# Editing a minibinder against an RrF2 family transcriptional regulator

The target was an RrF2 family transcriptional regulator from Oscillibacter ruminantium: MNSDFCVAVHAVVYLNHKKEICSSEQLSENICTHPARIRRVLAKLRKSGLLDAVDSGPKGGYRFTGKPEQITLADIAAALEITFVEPGWRSGNTDMECLIASGMGSLMDEVFDDLNTRCQSRLKEITISDLDHELFGVKNAKK

The starting design was a 75-residue minibinder: DELYRYDESSMTPAQRARFDALFSEFMDALEASGGDSEADLRLAYRLYDQVKDWFADEENARNFKLMLLQFIREQ

All structures and outcomes here came from comparing computer predictions, and none was measured.

The site centred on the target's His34, in a loop, and the helix after it, where Pro35 and Ala36 offered nonpolar surface beside positively charged Arg37, Arg39 and Arg40. The binder met it with an N-terminal loop and helices 1 and 3, largely through aromatic and acidic side chains. Each variant was made from the running best, initially the starting design, and compared with it.

## The binder's loop and neighbouring helices

The first variant put glutamine in place of Glu8, a binder loop residue that lay against the target's His34 and Pro35, near its Glu25, and formed a salt bridge with its Arg39. In silico, the edit lowered affinity sharply. The variant could not be placed reliably on the target. Glutamine keeps glutamate's shape without its charge, which suggested that attraction to Arg39 outweighed any repulsion from Glu25.

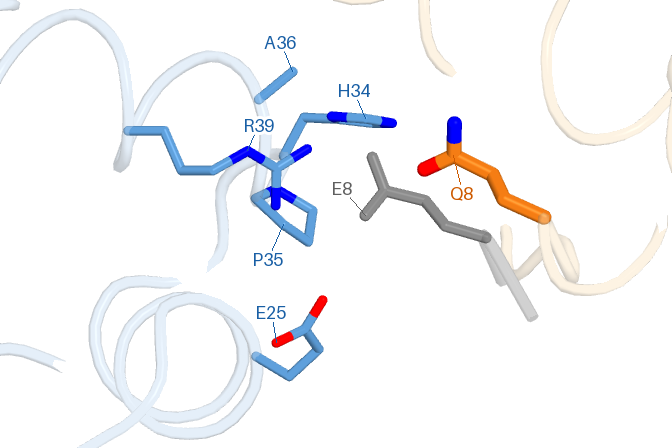
Glutamine (orange) in place of Glu8 (gray), with target Glu25, His34, Pro35 and Arg39 in blue. Each close-up shows one of several predicted models, with close polar atoms joined by dashes; the description keeps to bonds found in a majority of the models.

Next came leucine in place of Glu8, valine in place of Phe19 and tyrosine in place of Phe23. In binder helix 1, Phe19 had covered target His34 and Ala36, and Phe23 target Ala36, Arg37 and Arg40. Set against the running best, this variant was predicted to be a much weaker binder. No dependable arrangement emerged. Losing the acid may have sufficed, so the aromatic edits could not be judged separately.

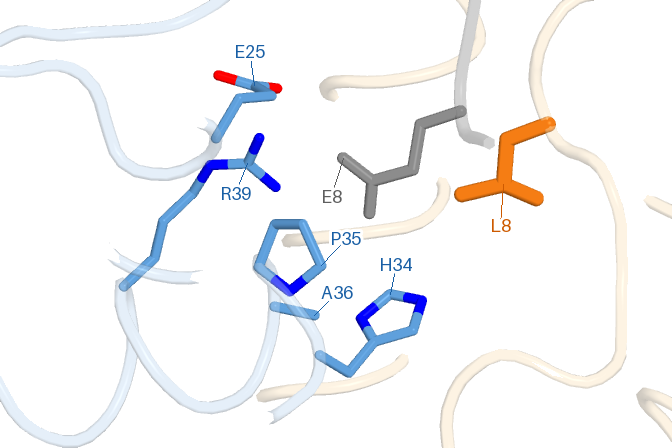
Leucine in place of Glu8, with target Glu25, His34, Pro35 and Arg39.

Another variant carried glutamate in place of Phe19, methionine in place of Glu31 and arginine in place of Glu74. Binder Glu31 had touched target Met1 and paired with Arg40, while binder Glu74 had bonded to target Ser3 and Arg37. Upon these edits, the modelled complex formed far less readily. Its geometry was uncertain, but removing an aromatic ring and reversing a charge beside an arginine were plausible costs.

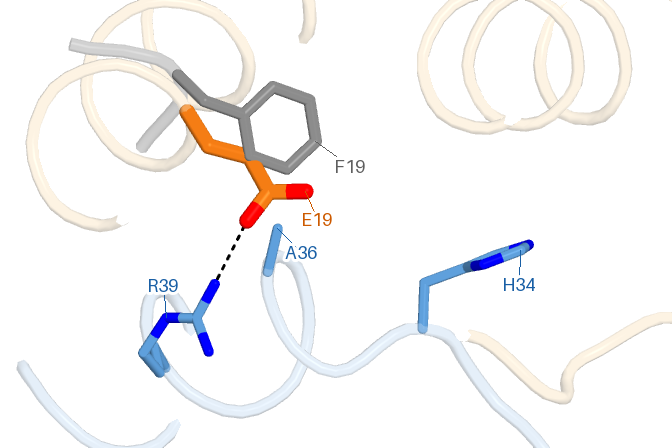
Glutamate in place of Phe19, with target His34, Ala36 and Arg39.

Arginine in place of Tyr4 came with valine in place of Ser24 and aspartate in place of Glu31. Binder Tyr4 had rested on target Cys32, and binder Ser24 had grazed target Arg40. Predicted affinity declined steeply. No trustworthy binding mode was found. The shorter acid might have fallen short of Arg40, although no edit was isolated.

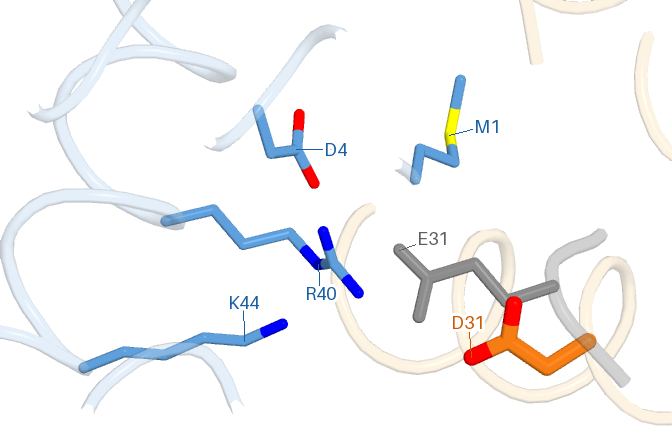
Aspartate in place of Glu31, overlaid on the earlier pose, with target Met1, Asp4, Arg40 and Lys44.

The next variant combined phenylalanine in place of Tyr4, glutamate in place of Asp20 and isoleucine in place of Glu74. Binder Asp20 had lain along target Arg39 in a salt bridge. In silico, these edits greatly lowered affinity. The binder's position was unresolved. Isoleucine could not have kept the charge pairing with target Arg37, but the conservative edits may also have contributed.

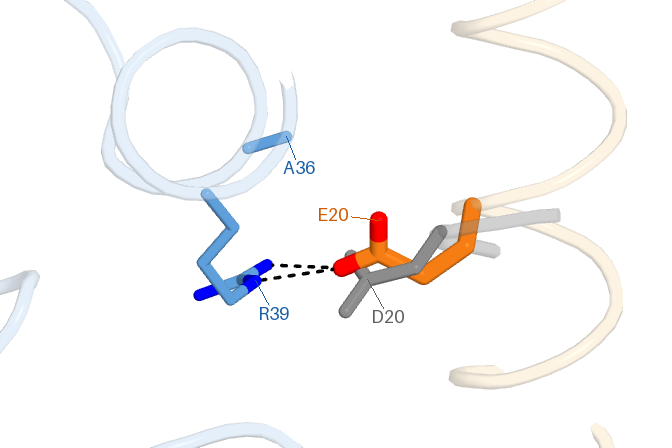
Glutamate in place of Asp20, with target Ala36 and Arg39.

## Along the target's arginine-rich helix

Glutamate in place of Met27 changed a binder residue that had leaned on target Arg40. Set against the running best, the variant was a roughly equivalent binder in the prediction. The glutamate formed a salt bridge with Arg40 but also approached target Asp4, so attraction and repulsion may have cancelled. The edit was not kept.

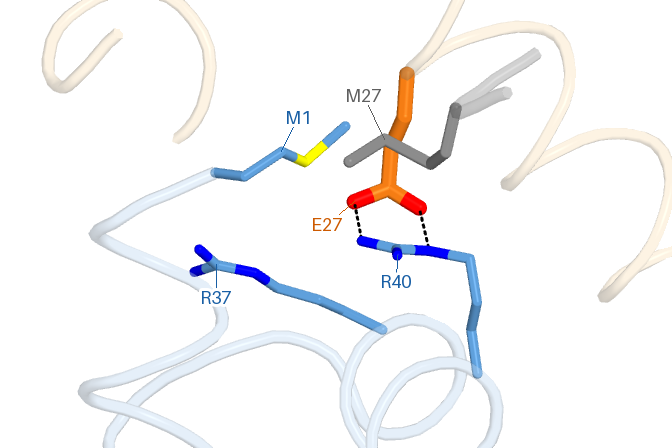
Glutamate in place of Met27, with target Met1, Arg37 and Arg40.

Glutamate in place of Asp28 lengthened a binder acid that had paired with target Arg40. The computed complex formed about as readily. The salt bridge dwindled to a glancing contact, while binder Met67 reached target Thr33. Either that bridge contributed little or the new contact offset its loss. The starting design remained the running best.

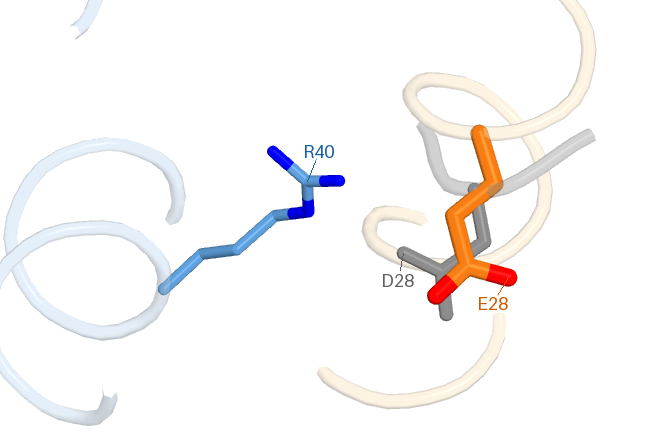
Glutamate in place of Asp28, with target Arg40.

Lysine in place of Tyr4 was joined by valine in place of Phe71 and glutamine in place of Glu74. Both of these helix 3 residues had engaged target Arg37. Modelled affinity declined greatly. The lysine found no steady partner, the valine only brushed target Thr33, and the glutamine held Arg37 by a hydrogen bond instead of a salt bridge. Together, the edits probably gave up too much packing and charge attraction.

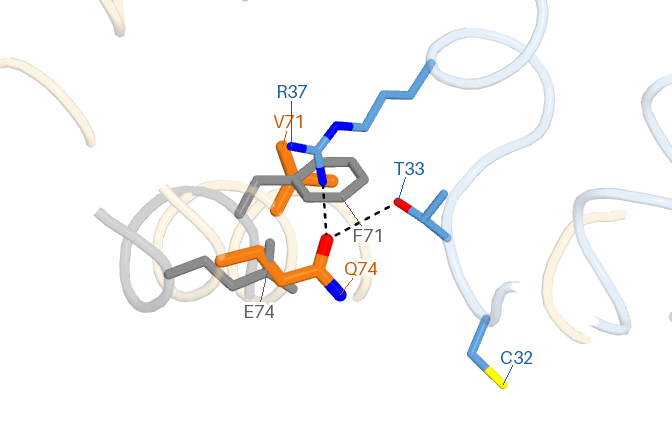
Glutamine in place of Glu74 and valine in place of Phe71, with the old binder overlaid on the new pose, beside target Cys32, Thr33 and Arg37.

Tyrosine in place of Asp20 altered a binder partner of target Arg39. In silico, this single edit lowered affinity severely. The prediction settled on no reliable complex. Loss of the salt bridge, crowding by the ring, or both could have been responsible.

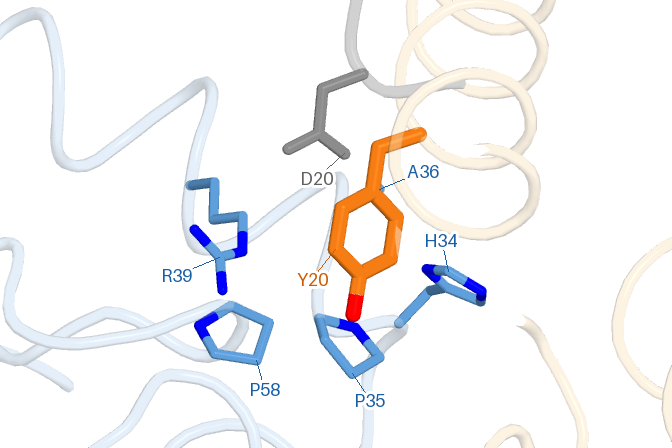
Tyrosine in place of Asp20, with target His34, Pro35, Ala36, Arg39 and Pro58.

Leucine in place of Arg16 changed a binder helix 1 residue that had paired with target Glu25 while lying against target Arg39. Set against the running best, this variant was a stronger predicted binder. The leucine scarcely reached Arg39, and the binder's loop contacts shifted, bringing its Leu3 onto target Cys32, Thr33 and His34. Relieving repulsion between the arginines was probably worth more than the lost salt bridge. This variant became the running best.

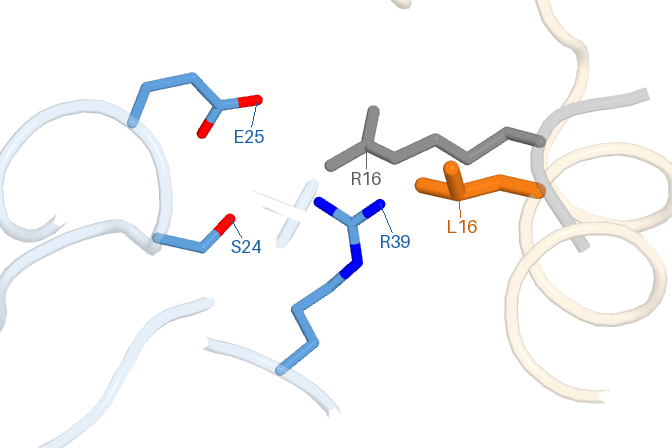
Leucine in place of Arg16, with target Ser24, Glu25 and Arg39.

On that background came serine in place of Leu16, isoleucine in place of Phe23 and methionine in place of Phe71. Between them, the binder's two rings had covered target His34, Ala36, Arg37 and Arg40. Upon these edits, the complex was predicted to form far less readily. The isoleucine retained only Ala36, and the methionine made no lasting contact. New bonds to target Lys59, including from the serine, apparently could not repay the lost packing.

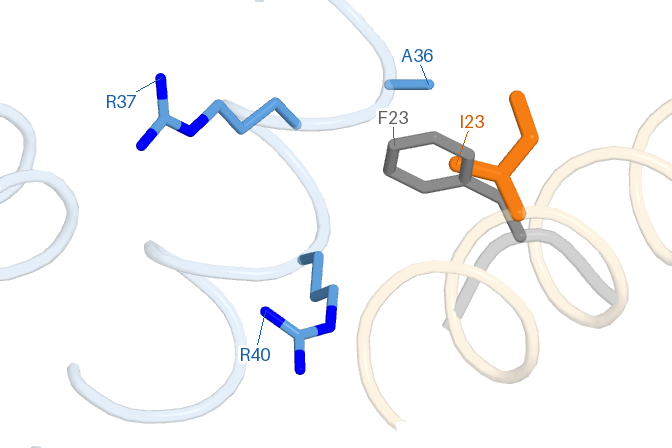
Isoleucine in place of Phe23, with target Ala36, Arg37 and Arg40.

Threonine in place of Phe19, glutamate in place of Asp20 and tyrosine in place of Phe71 changed the binder's contacts with target Ala36, with Arg39, and with His34 and Arg37, respectively. Computed affinity declined sharply. Without a credible pose, the contacts could not reveal which edit mattered.

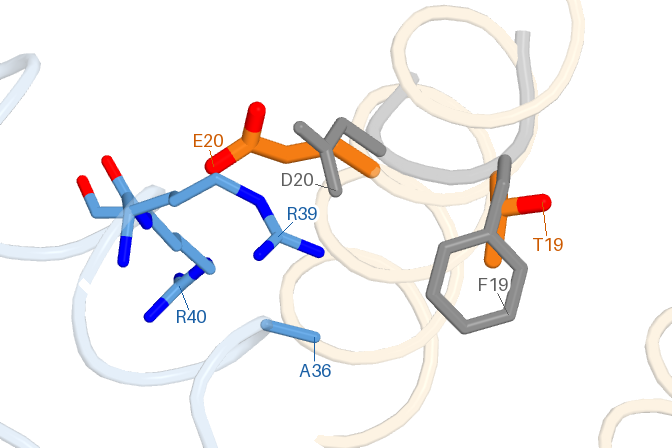
Glutamate in place of Asp20 and threonine in place of Phe19, overlaid on the earlier pose, with target Ala36, Arg39 and Arg40.

## Around the target's His34

Glutamine in place of Tyr4 replaced a binder ring that by now only skimmed target His34. In silico, the edit lowered affinity. The new residue made a backbone hydrogen bond with His34, and binder Ser24 lost its packing against target Arg40. These small changes did not clearly explain the result.

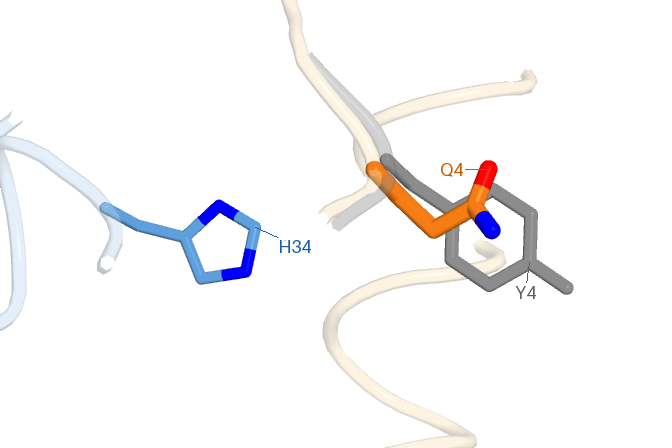
Glutamine in place of Tyr4, with target His34.

Isoleucine in place of Glu8 changed the binder loop acid, which had still been paired with target Arg39. Set against the running best, the variant was modelled as a far weaker binder. The binder shifted, its Leu3 left target Thr33 and His34, and the isoleucine made only faint contacts. As with glutamine here, the missing negative charge was the likely cause.

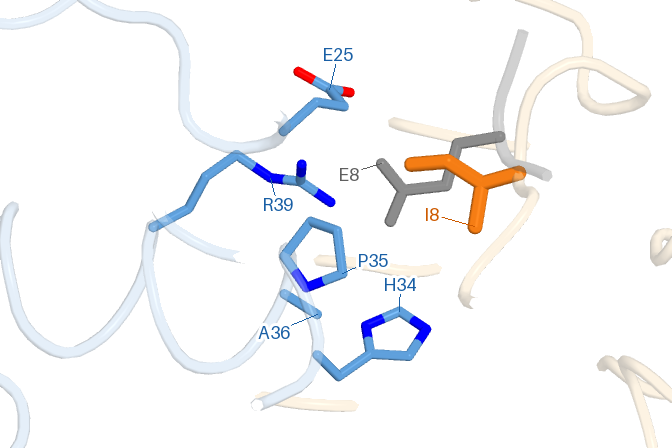
Isoleucine in place of Glu8, with target Glu25, His34, Pro35 and Arg39.

Arginine in place of Leu3 came with alanine in place of Met67 and leucine in place of Phe71. Each old binder residue had touched target His34, with Leu3 also meeting target Cys32 and Thr33, and Phe71 target Arg37. Upon these edits, the modelled complex formed more readily.

The arginine had no stable target contact, but the alanine made a backbone hydrogen bond to His34 and the leucine nestled against it. Binder Tyr6 gained a hydrogen bond to that histidine, and binder Phe23 gained packing against it. Smaller helix 3 side chains may have let His34 seat better, although no single edit could be credited. All three joined Leu16 in the running best.

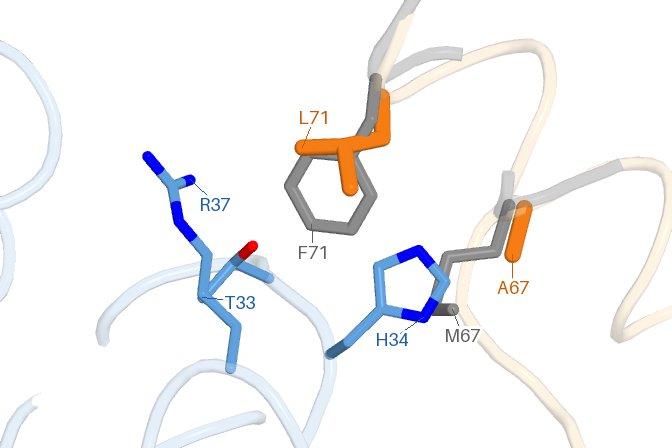
Leucine in place of Phe71 and alanine in place of Met67, with the old binder overlaid on the new pose, beside target Thr33, His34 and Arg37.

Isoleucine in place of Leu68 altered another binder residue lying against target His34. Predicted affinity held about steady. The isoleucine kept the contact, suggesting that either branching pattern fitted. The running best retained leucine.

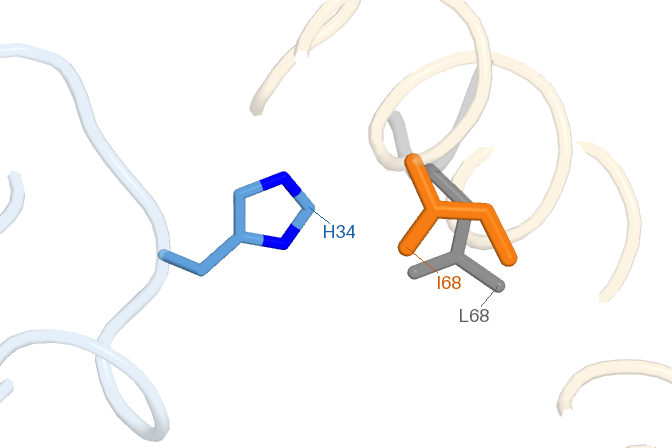
Isoleucine in place of Leu68, with target His34.

Alanine in place of Glu8, lysine in place of Met27 and serine in place of Ala67 changed the binder's contacts with target Arg39, with Arg37 and Arg40, and with His34, respectively. In silico, the edits lowered affinity greatly. The variant had no convincing placement. Losing the loop acid again was a likely cause, perhaps compounded by a positive lysine among the target's arginines.

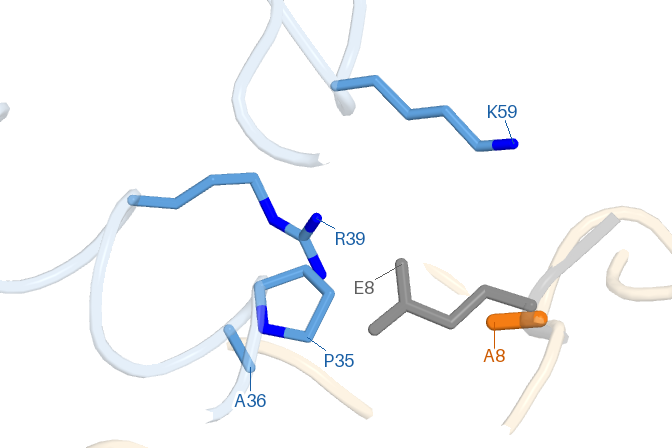
Alanine in place of Glu8, overlaid on the earlier pose, with target Pro35, Ala36, Arg39 and Lys59.

## The interface as a whole

The overall best carried arginine in place of Leu3, leucine in place of Arg16, alanine in place of Met67 and leucine in place of Phe71. It was predicted to bind better than the starting design, with a confidently modelled interface.

Its sequence was: DERYRYDESSMTPAQLARFDALFSEFMDALEASGGDSEADLRLAYRLYDQVKDWFADEENARNFKLALLQLIREQ

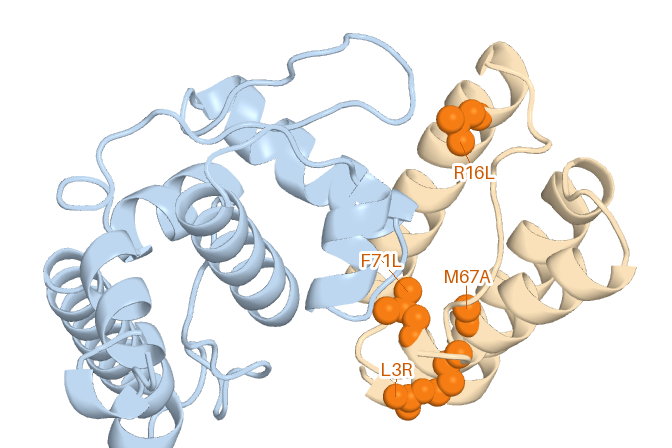
The whole final complex, with the target pale blue, the binder pale orange and side chains that differ from the start as orange spheres.

The predictions favored a binder that met the target's Arg39 with glutamate at position 8 and aspartate at 20, since lone edits removing either acid were very costly. At nearby binder position 16 they preferred neutral leucine, which ended up against target Pro58 and Lys59, to arginine. Binder Asp28 and Glu31 paired with target Arg40, but lengthening Asp28 or adding an acid at 27 brought no gain.

Around target His34, the favored binder had tyrosine at 6, a small alanine at 67 together with leucine at 71, and leucine or isoleucine at 68. It kept its Tyr4, and its Phe19 and Phe23 over target Ala36. Every variant that changed binder Phe19, Phe23, Glu31 or Glu74 fared far worse, though always with other edits present. Above all, the predictions argued against stripping acids from around the target's Arg39 or leaving a positive charge pressed against it.